The starting design is a nanobody (VHH) that sits against helices and adjoining loops of its target, an ABM domain-containing protein. All structures and outcomes described here are computed predictions, with no experiment behind them.

Target sequence: MFTLQISYPVRDYEAFKKVFDSDPAGRAASGARSVRLFRDTEDRNRVAVLLDFDTKDSANAFLGRLRSEVWDNPEVIGQLMTAAPTARILEETAREGQGAD

Starting nanobody: QVQLVESGGGVVQPGRSLRLSCAASGFTGVIDAVGWYRQAPGKQRELVASILIVAGLINYADSVKGRFTISRDNSKNTMYLQMNSLKPEDTAVYYCATLILRKNHLNKYWGQGTQVTVSS

Computed backbone of the complex, before any changes:
Amino acid sequence: MFTLQISYPVRDYEAFKKVFDSDPAGRAASGARSVRLFRDTEDRNRVAVLLDFDTKDSANAFLGRLRSEVWDNPEVIGQLMTAAPTARILEETAREGQGAD
Amino acid sequence: QVQLVESGGGVVQPGRSLRLSCAASGFTGVIDAVGWYRQAPGKQRELVASILIVAGLINYADSVKGRFTISRDNSKNTMYLQMNSLKPEDTAVYYCATLILRKNHLNKYWGQGTQVTVSS
Repeated sequence: MFTLQISYPVRDYEAFKKVFDSDPAGRAASGARSVRLFRDTEDRNRVAVLLDFDTKDSANAFLGRLRSEVWDNPEVIGQLMTAAPTARILEETAREGQGAD
Repeated sequence: QVQLVESGGGVVQPGRSLRLSCAASGFTGVIDAVGWYRQAPGKQRELVASILIVAGLINYADSVKGRFTISRDNSKNTMYLQMNSLKPEDTAVYYCATLILRKNHLNKYWGQGTQVTVSS
């Protein structure tokens, strides 16, 4: 399991959420198994998105579309963000908790 | 098919005003953002003014703040750039651009450009 972790420092959460919901980079077709959207409890304008993929290559492919098709548009990113988004791809090495078979 | 047509460019003396228009047609999606860009000879194209429509956010490049005003007329699908107190350094080809969500892709469309020349 590979997780694409994105941090978005937004100016306005509601504006960010509207663009996120429009799915401009096509995450619905990316092969992601799950997508979770978070707001920081202390800084409500720090948003995290975690996307789980079967392979590192599919995570990288989706991140590439985000960069080239969405983040390269200053009308969106420059207006929506206070700083550049950051991203990391994490490999899951252990999992604990309820719901394990 | 999306088409953007700019108009209102011309040759003017420093200190004068021009109003650029961008008529948009052929939309099959939601317009998410609009912007005016310019490209001076030998320079890269730069964003001078924009509206992120869903959020109602407006931004200007520092070089045009207080002199230029971007606006929209939704009833006519027309965007405007009012350019006051023009300076020689504002000389460029001005392009309008729109960002439209279409089939899960954010598509950017450009006009053909209109020349603005500010010279004494």

Residues are numbered sequentially along each chain, without an antibody numbering scheme. The binder's CDR2 lies against target A15, E75, Q79 and L80. Its CDR3 follows the target stretch from S22 to G26 and also reaches E69, N73 and E75. Target E75 is closely surrounded: among its binder partners, framework Y37 donates a hydrogen bond, L47 and L99 rest against it, and K108 forms a salt bridge.

The first candidate, L52→S, scores below the starting design. Binder L52, in CDR2, rests against target Q79 and L80, whereas the serine variant cannot be placed reliably on the target. Losing a hydrophobic side chain may be the cost, but there are no dependable new contacts to confirm it.

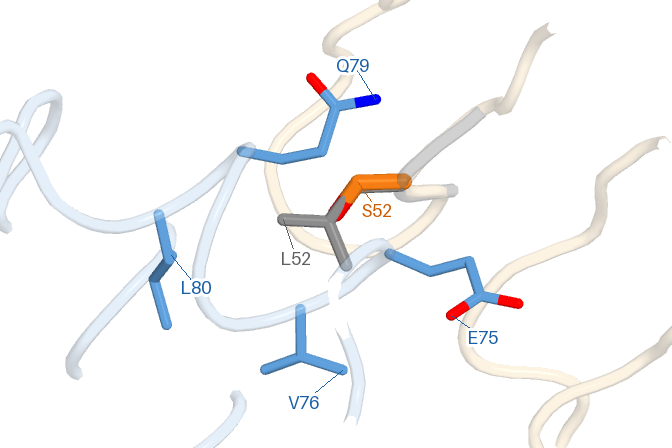
L52→S laid onto the earlier design's pose, with the old side chain in gray, the new one in orange, and target E75, V76, Q79 and L80 in blue. Throughout, dashed lines are the polar contacts of just the one model drawn; only those that persist from model to model count as bonds in the text.

H105→R is predicted to stabilize the complex greatly. The CDR3 histidine makes a hydrogen bond to target E69, while arginine forms a salt bridge with it and also lies against target R65. That brings like charges close, but arginines can stack their flat ends, especially with a carboxylate nearby. The salt bridge and added packing probably outweigh the repulsion. This becomes the best design so far, and R105 is carried forward.

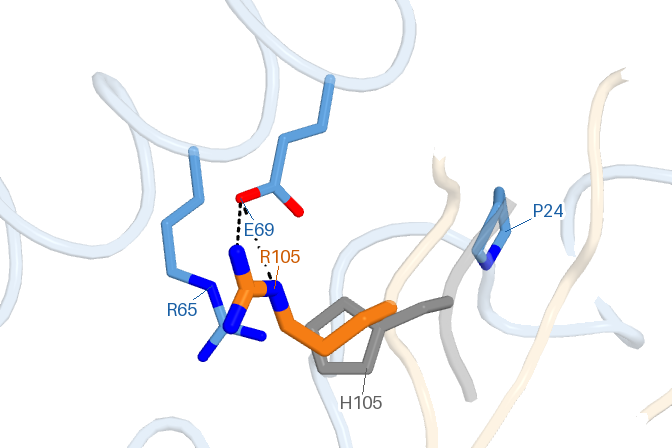
H105→R with target P24, R65 and E69.

With L106→K, the modelled interaction gets much weaker. In CDR3, L106 packs against target P24, and their backbones share a hydrogen bond. Lysine finds no lasting partner, and binder N104 loses its backbone bond to target G26. At target E75, binder A33 comes into contact as L99 drops away. The leucine seems to seat the loop on a nonpolar spot that suits a charged side chain poorly.

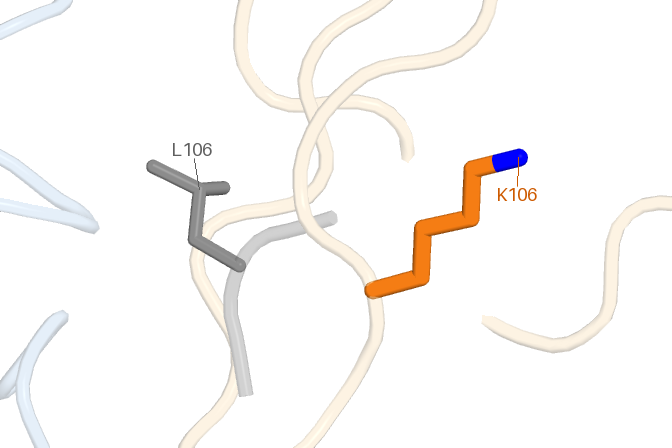
L106→K, with the old binder laid onto the new pose and no target residue near enough to draw.

V54→Y scores far below the best design so far. Valine at this CDR2 position touches target V19, a simple hydrophobic pairing. Tyrosine lies against target K18 and S22 instead. Its ring is probably too large for the valine's place, and the new contacts do not appear to compensate.

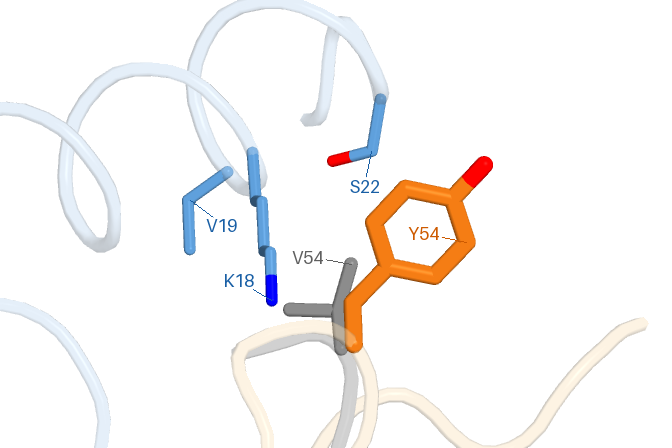
V54→Y beside target K18, V19 and S22.

S50→K is predicted to destabilize the complex severely. The small CDR2 serine fits against target E75 and hydrogen-bonds to Q79. A lysine might seem a natural partner for the glutamate, yet no trustworthy pose emerges for this variant. One plausible reading is that a long side chain has no room where other binder residues already enclose E75.

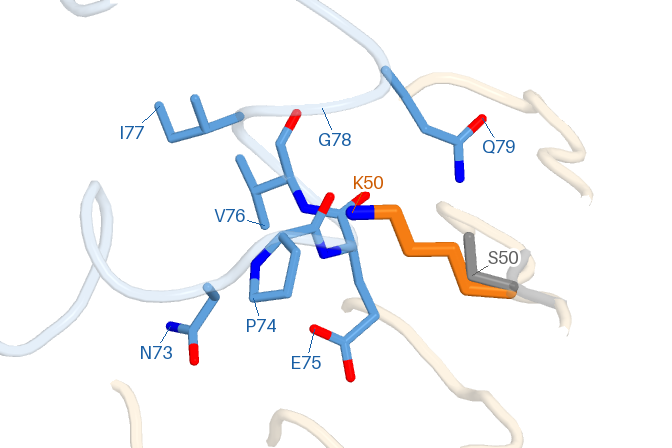
S50→K laid onto the earlier design's pose, with target residues N73 through Q79.

A55→V makes the modelled interaction weaker. Alanine in CDR2 touches target A15, and valine keeps that contact while adding target K18. The contacts alone do not explain the decline, although a branched side chain may fit awkwardly so close to the helix.

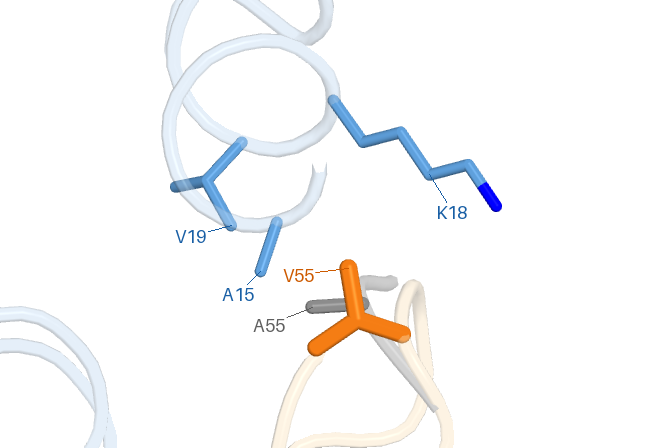
A55→V with target A15, K18 and V19.

The candidate carrying L106→E scores far below the best design so far. Glutamate gives up the leucine's packing and backbone bond with target P24 and makes no persistent contact itself. Binder N107 gains a hydrogen bond to the backbone of target E69, but N104 again lets go of target G26. Since opposite charges fare alike, the likely problem is the missing leucine, more than the sign of the charge.

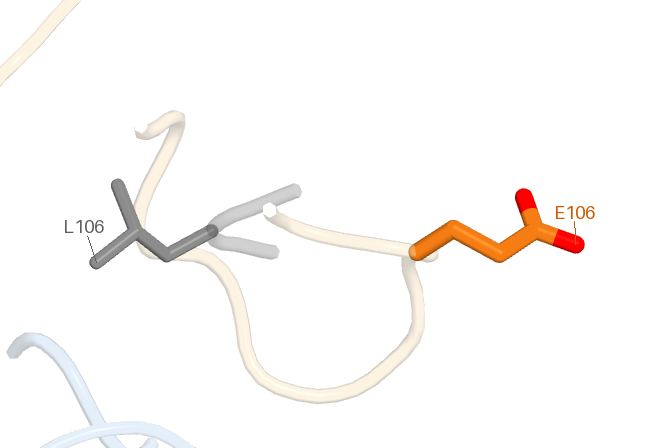
L106→E, with the old binder superimposed on the new pose and no target residue within drawing range.

V54→E is predicted to destabilize the complex. The valine's contact with target V19 disappears, and glutamate only grazes target K18, without forming a salt bridge. As with tyrosine, leaving V19 seems costly, and a nearby opposite charge does not guarantee a useful pair.

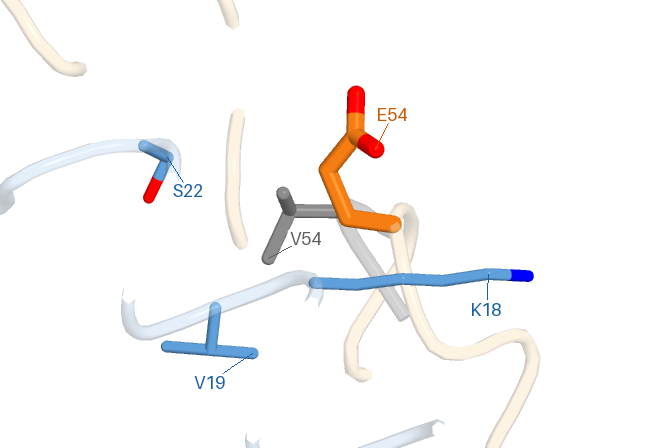
V54→E near target K18, V19 and S22.

After L52→V, the modelled interaction is much weaker. In the best design so far, binder L52 nestles among target V19, V76, Q79 and L80. Valine retains only Q79, while binder V54 picks up target K18. Being hydrophobic is evidently not enough: both valine and serine are shorter than leucine, which suggests that reach matters in this patch.

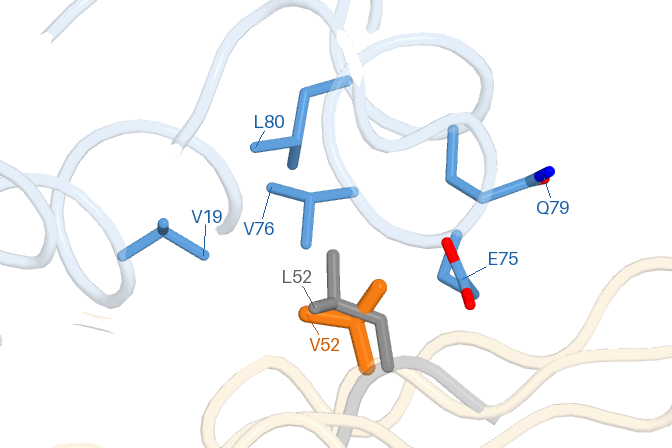
L52→V among target V19, E75, V76, Q79 and L80.

R105→Y scores below the best design so far. Tyrosine loses the salt bridge to target E69 and the packing against R65, making a backbone hydrogen bond with target P24 instead. Its neighbours change partners too: binder N104 moves from target G26 to D23, and binder L106 from target P24 to N73. Together with the histidine result, this suggests that a long, positive side chain suits the position.

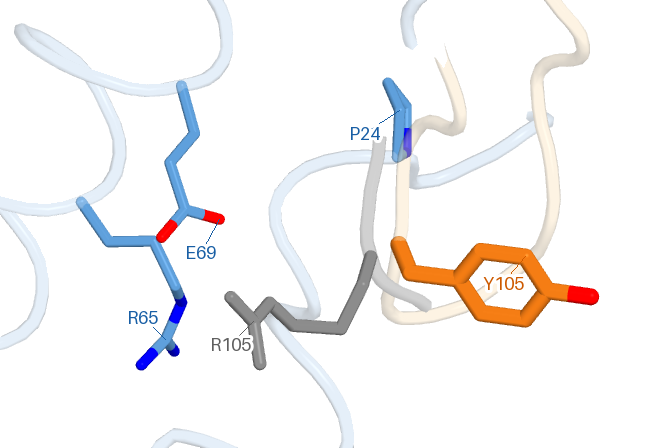
R105→Y with target P24, R65 and E69.

A55→D is predicted to destabilize the complex markedly. Aspartate keeps the alanine's contact with target A15 and adds a salt bridge to K18. Binder V54 also reaches K18, and L57 gains a backbone hydrogen bond to target Q79. These gains leave the outcome unexplained. Given the valine result, the site may favor a very small residue, and stripping water from a carboxylate could add a further cost.

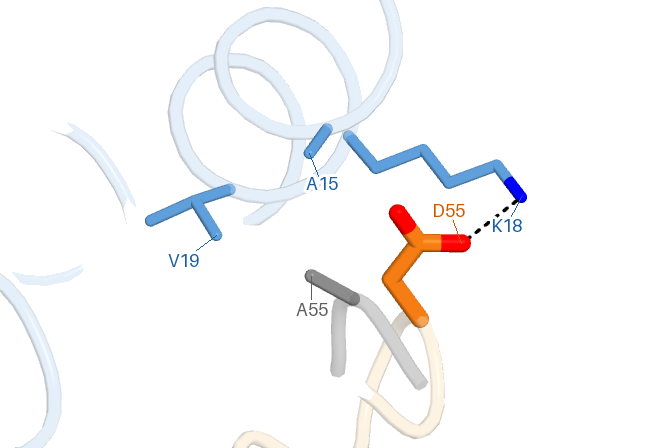
A55→D beside target A15, K18 and V19.

The modelled interaction gets weaker with L57→Q. This CDR2 leucine packs against target Q79, whereas glutamine merely brushes target D12, A15, Q79 and L80. Firm nonpolar packing is apparently worth more here than glancing contacts from a flexible polar group.

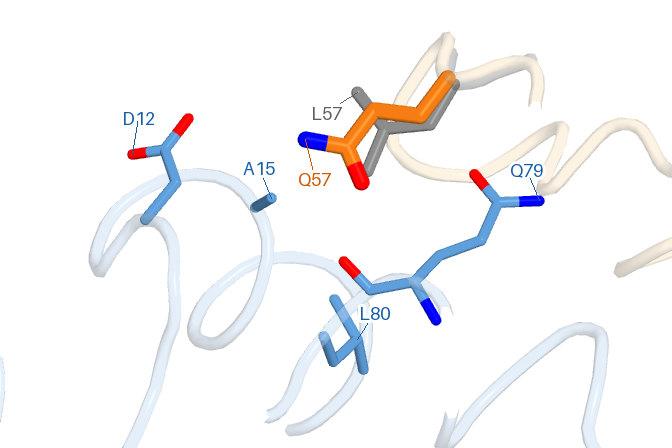
L57→Q with target D12, A15, Q79 and L80.

L106→V scores below the best design so far. Valine trades the leucine's contacts with target P24 for a backbone hydrogen bond to target E69. Among the accompanying shifts, binder N104 switches from target G26 to D23, and binder R105 loses its salt bridge. The decline is smaller than with lysine or glutamate, perhaps because valine is still nonpolar, though too short to hold the loop in the same place.

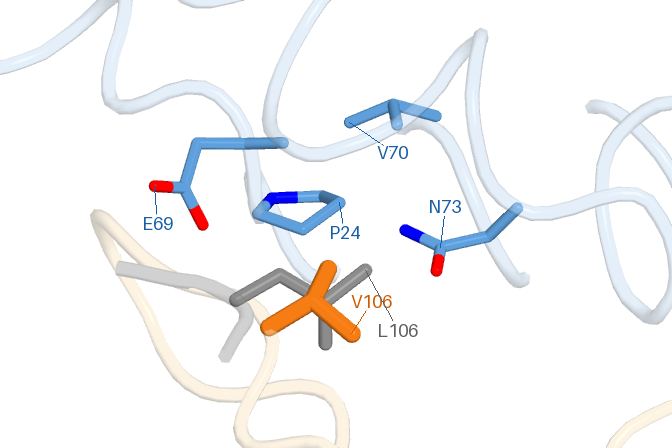
L106→V near target P24, E69, V70 and N73.

S50→P is predicted to destabilize the complex substantially. Proline packs against target E75 and Q79 but cannot make the serine's hydrogen bond to Q79, although binder N59 gains a backbone bond to that residue. Proline also restricts the backbone and removes its amide hydrogen. Taken with lysine, the result points to a site that needs a small residue compatible with the local strand.

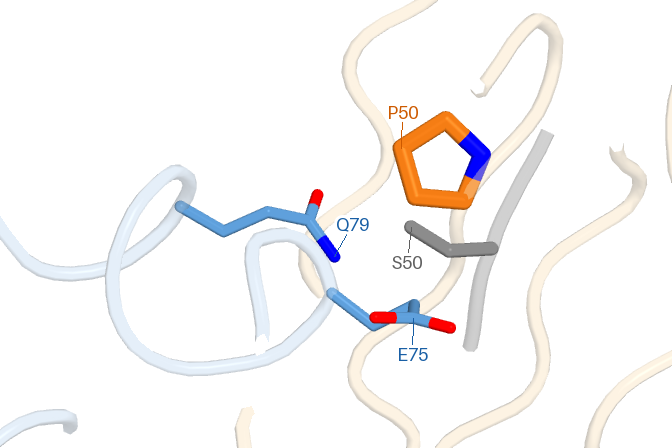
S50→P against target E75 and Q79.

With D32→Y, the modelled interaction gets stronger. The CDR1 aspartate scarcely reaches target S22. Tyrosine hydrogen-bonds to S22 and packs against target P24 and V76, while binder L52 gives up its contact with target Q79. The ring probably fills underused space beside nonpolar residues while still offering the serine a polar partner. Y32 is carried forward with R105 in the new best design so far.

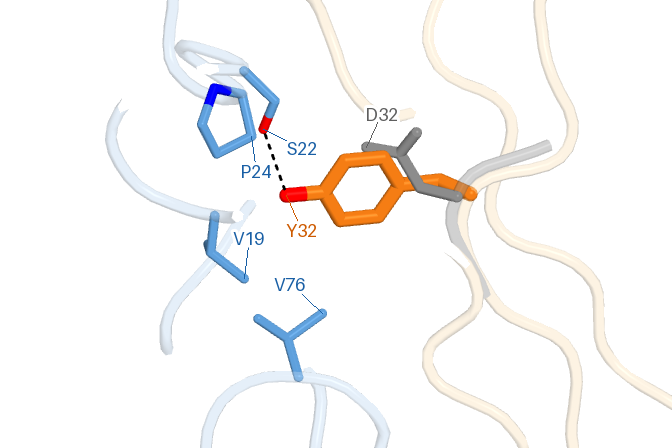
D32→Y with target V19, S22, P24 and V76.

L106→P scores far below that design. Proline preserves the leucine's contact with target P24 and adds one with E69, but binder A55 parts from target A15 and binder L99 from target E75. Its rigid ring may reshape CDR3 and shift the whole nanobody, so touching P24 does not seem sufficient by itself.

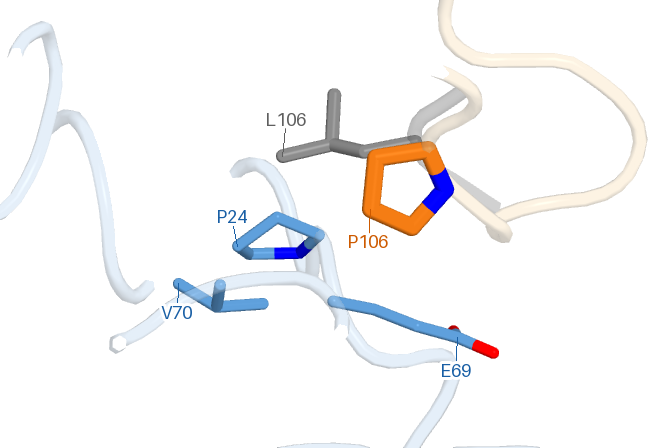
L106→P beside target P24, E69 and V70.

The best design overall is H105→R + D32→Y. It scores far above the starting design, and its interface is predicted with confidence. Each substitution is tested as a separate step, with the arginine giving the larger gain.

Final nanobody: QVQLVESGGGVVQPGRSLRLSCAASGFTGVIYAVGWYRQAPGKQRELVASILIVAGLINYADSVKGRFTISRDNSKNTMYLQMNSLKPEDTAVYYCATLILRKNRLNKYWGQGTQVTVSS

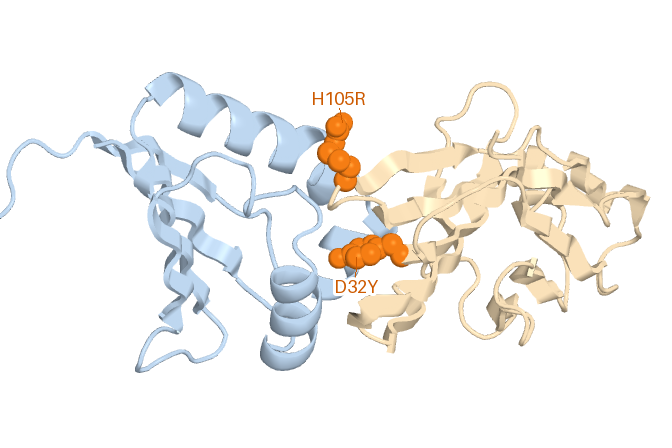
The whole final complex, with the target in pale blue, the binder in pale orange, and the side chains from D32→Y and H105→R as orange spheres.

Against this target, the predictions favor a binder that covers the nonpolar surface around target V19, P24, V76 and L80 and meets target E69 and E75 with positive charges. On the binder, that means arginine at 105 to pair with E69, and tyrosine at 32 to span P24 and V76 while hydrogen-bonding to target S22. Binder Y37, L47, L99 and K108 surround E75 in both the starting and final models, although no substitution tests them.

The predictions also favor keeping leucine at binder positions 52, 57 and 106, a compact hydrophobic valine at 54, and small residues at 50 and 55. They disfavor shortening the leucines at 52 and 106, making 57 polar, adding bulk at 54 or 55, and placing proline at 50 or 106. The charges tried at 50, 54, 55 and 106 all weaken the modelled interaction, even where a salt bridge forms, so a charge appears to help only where the side chain also fits.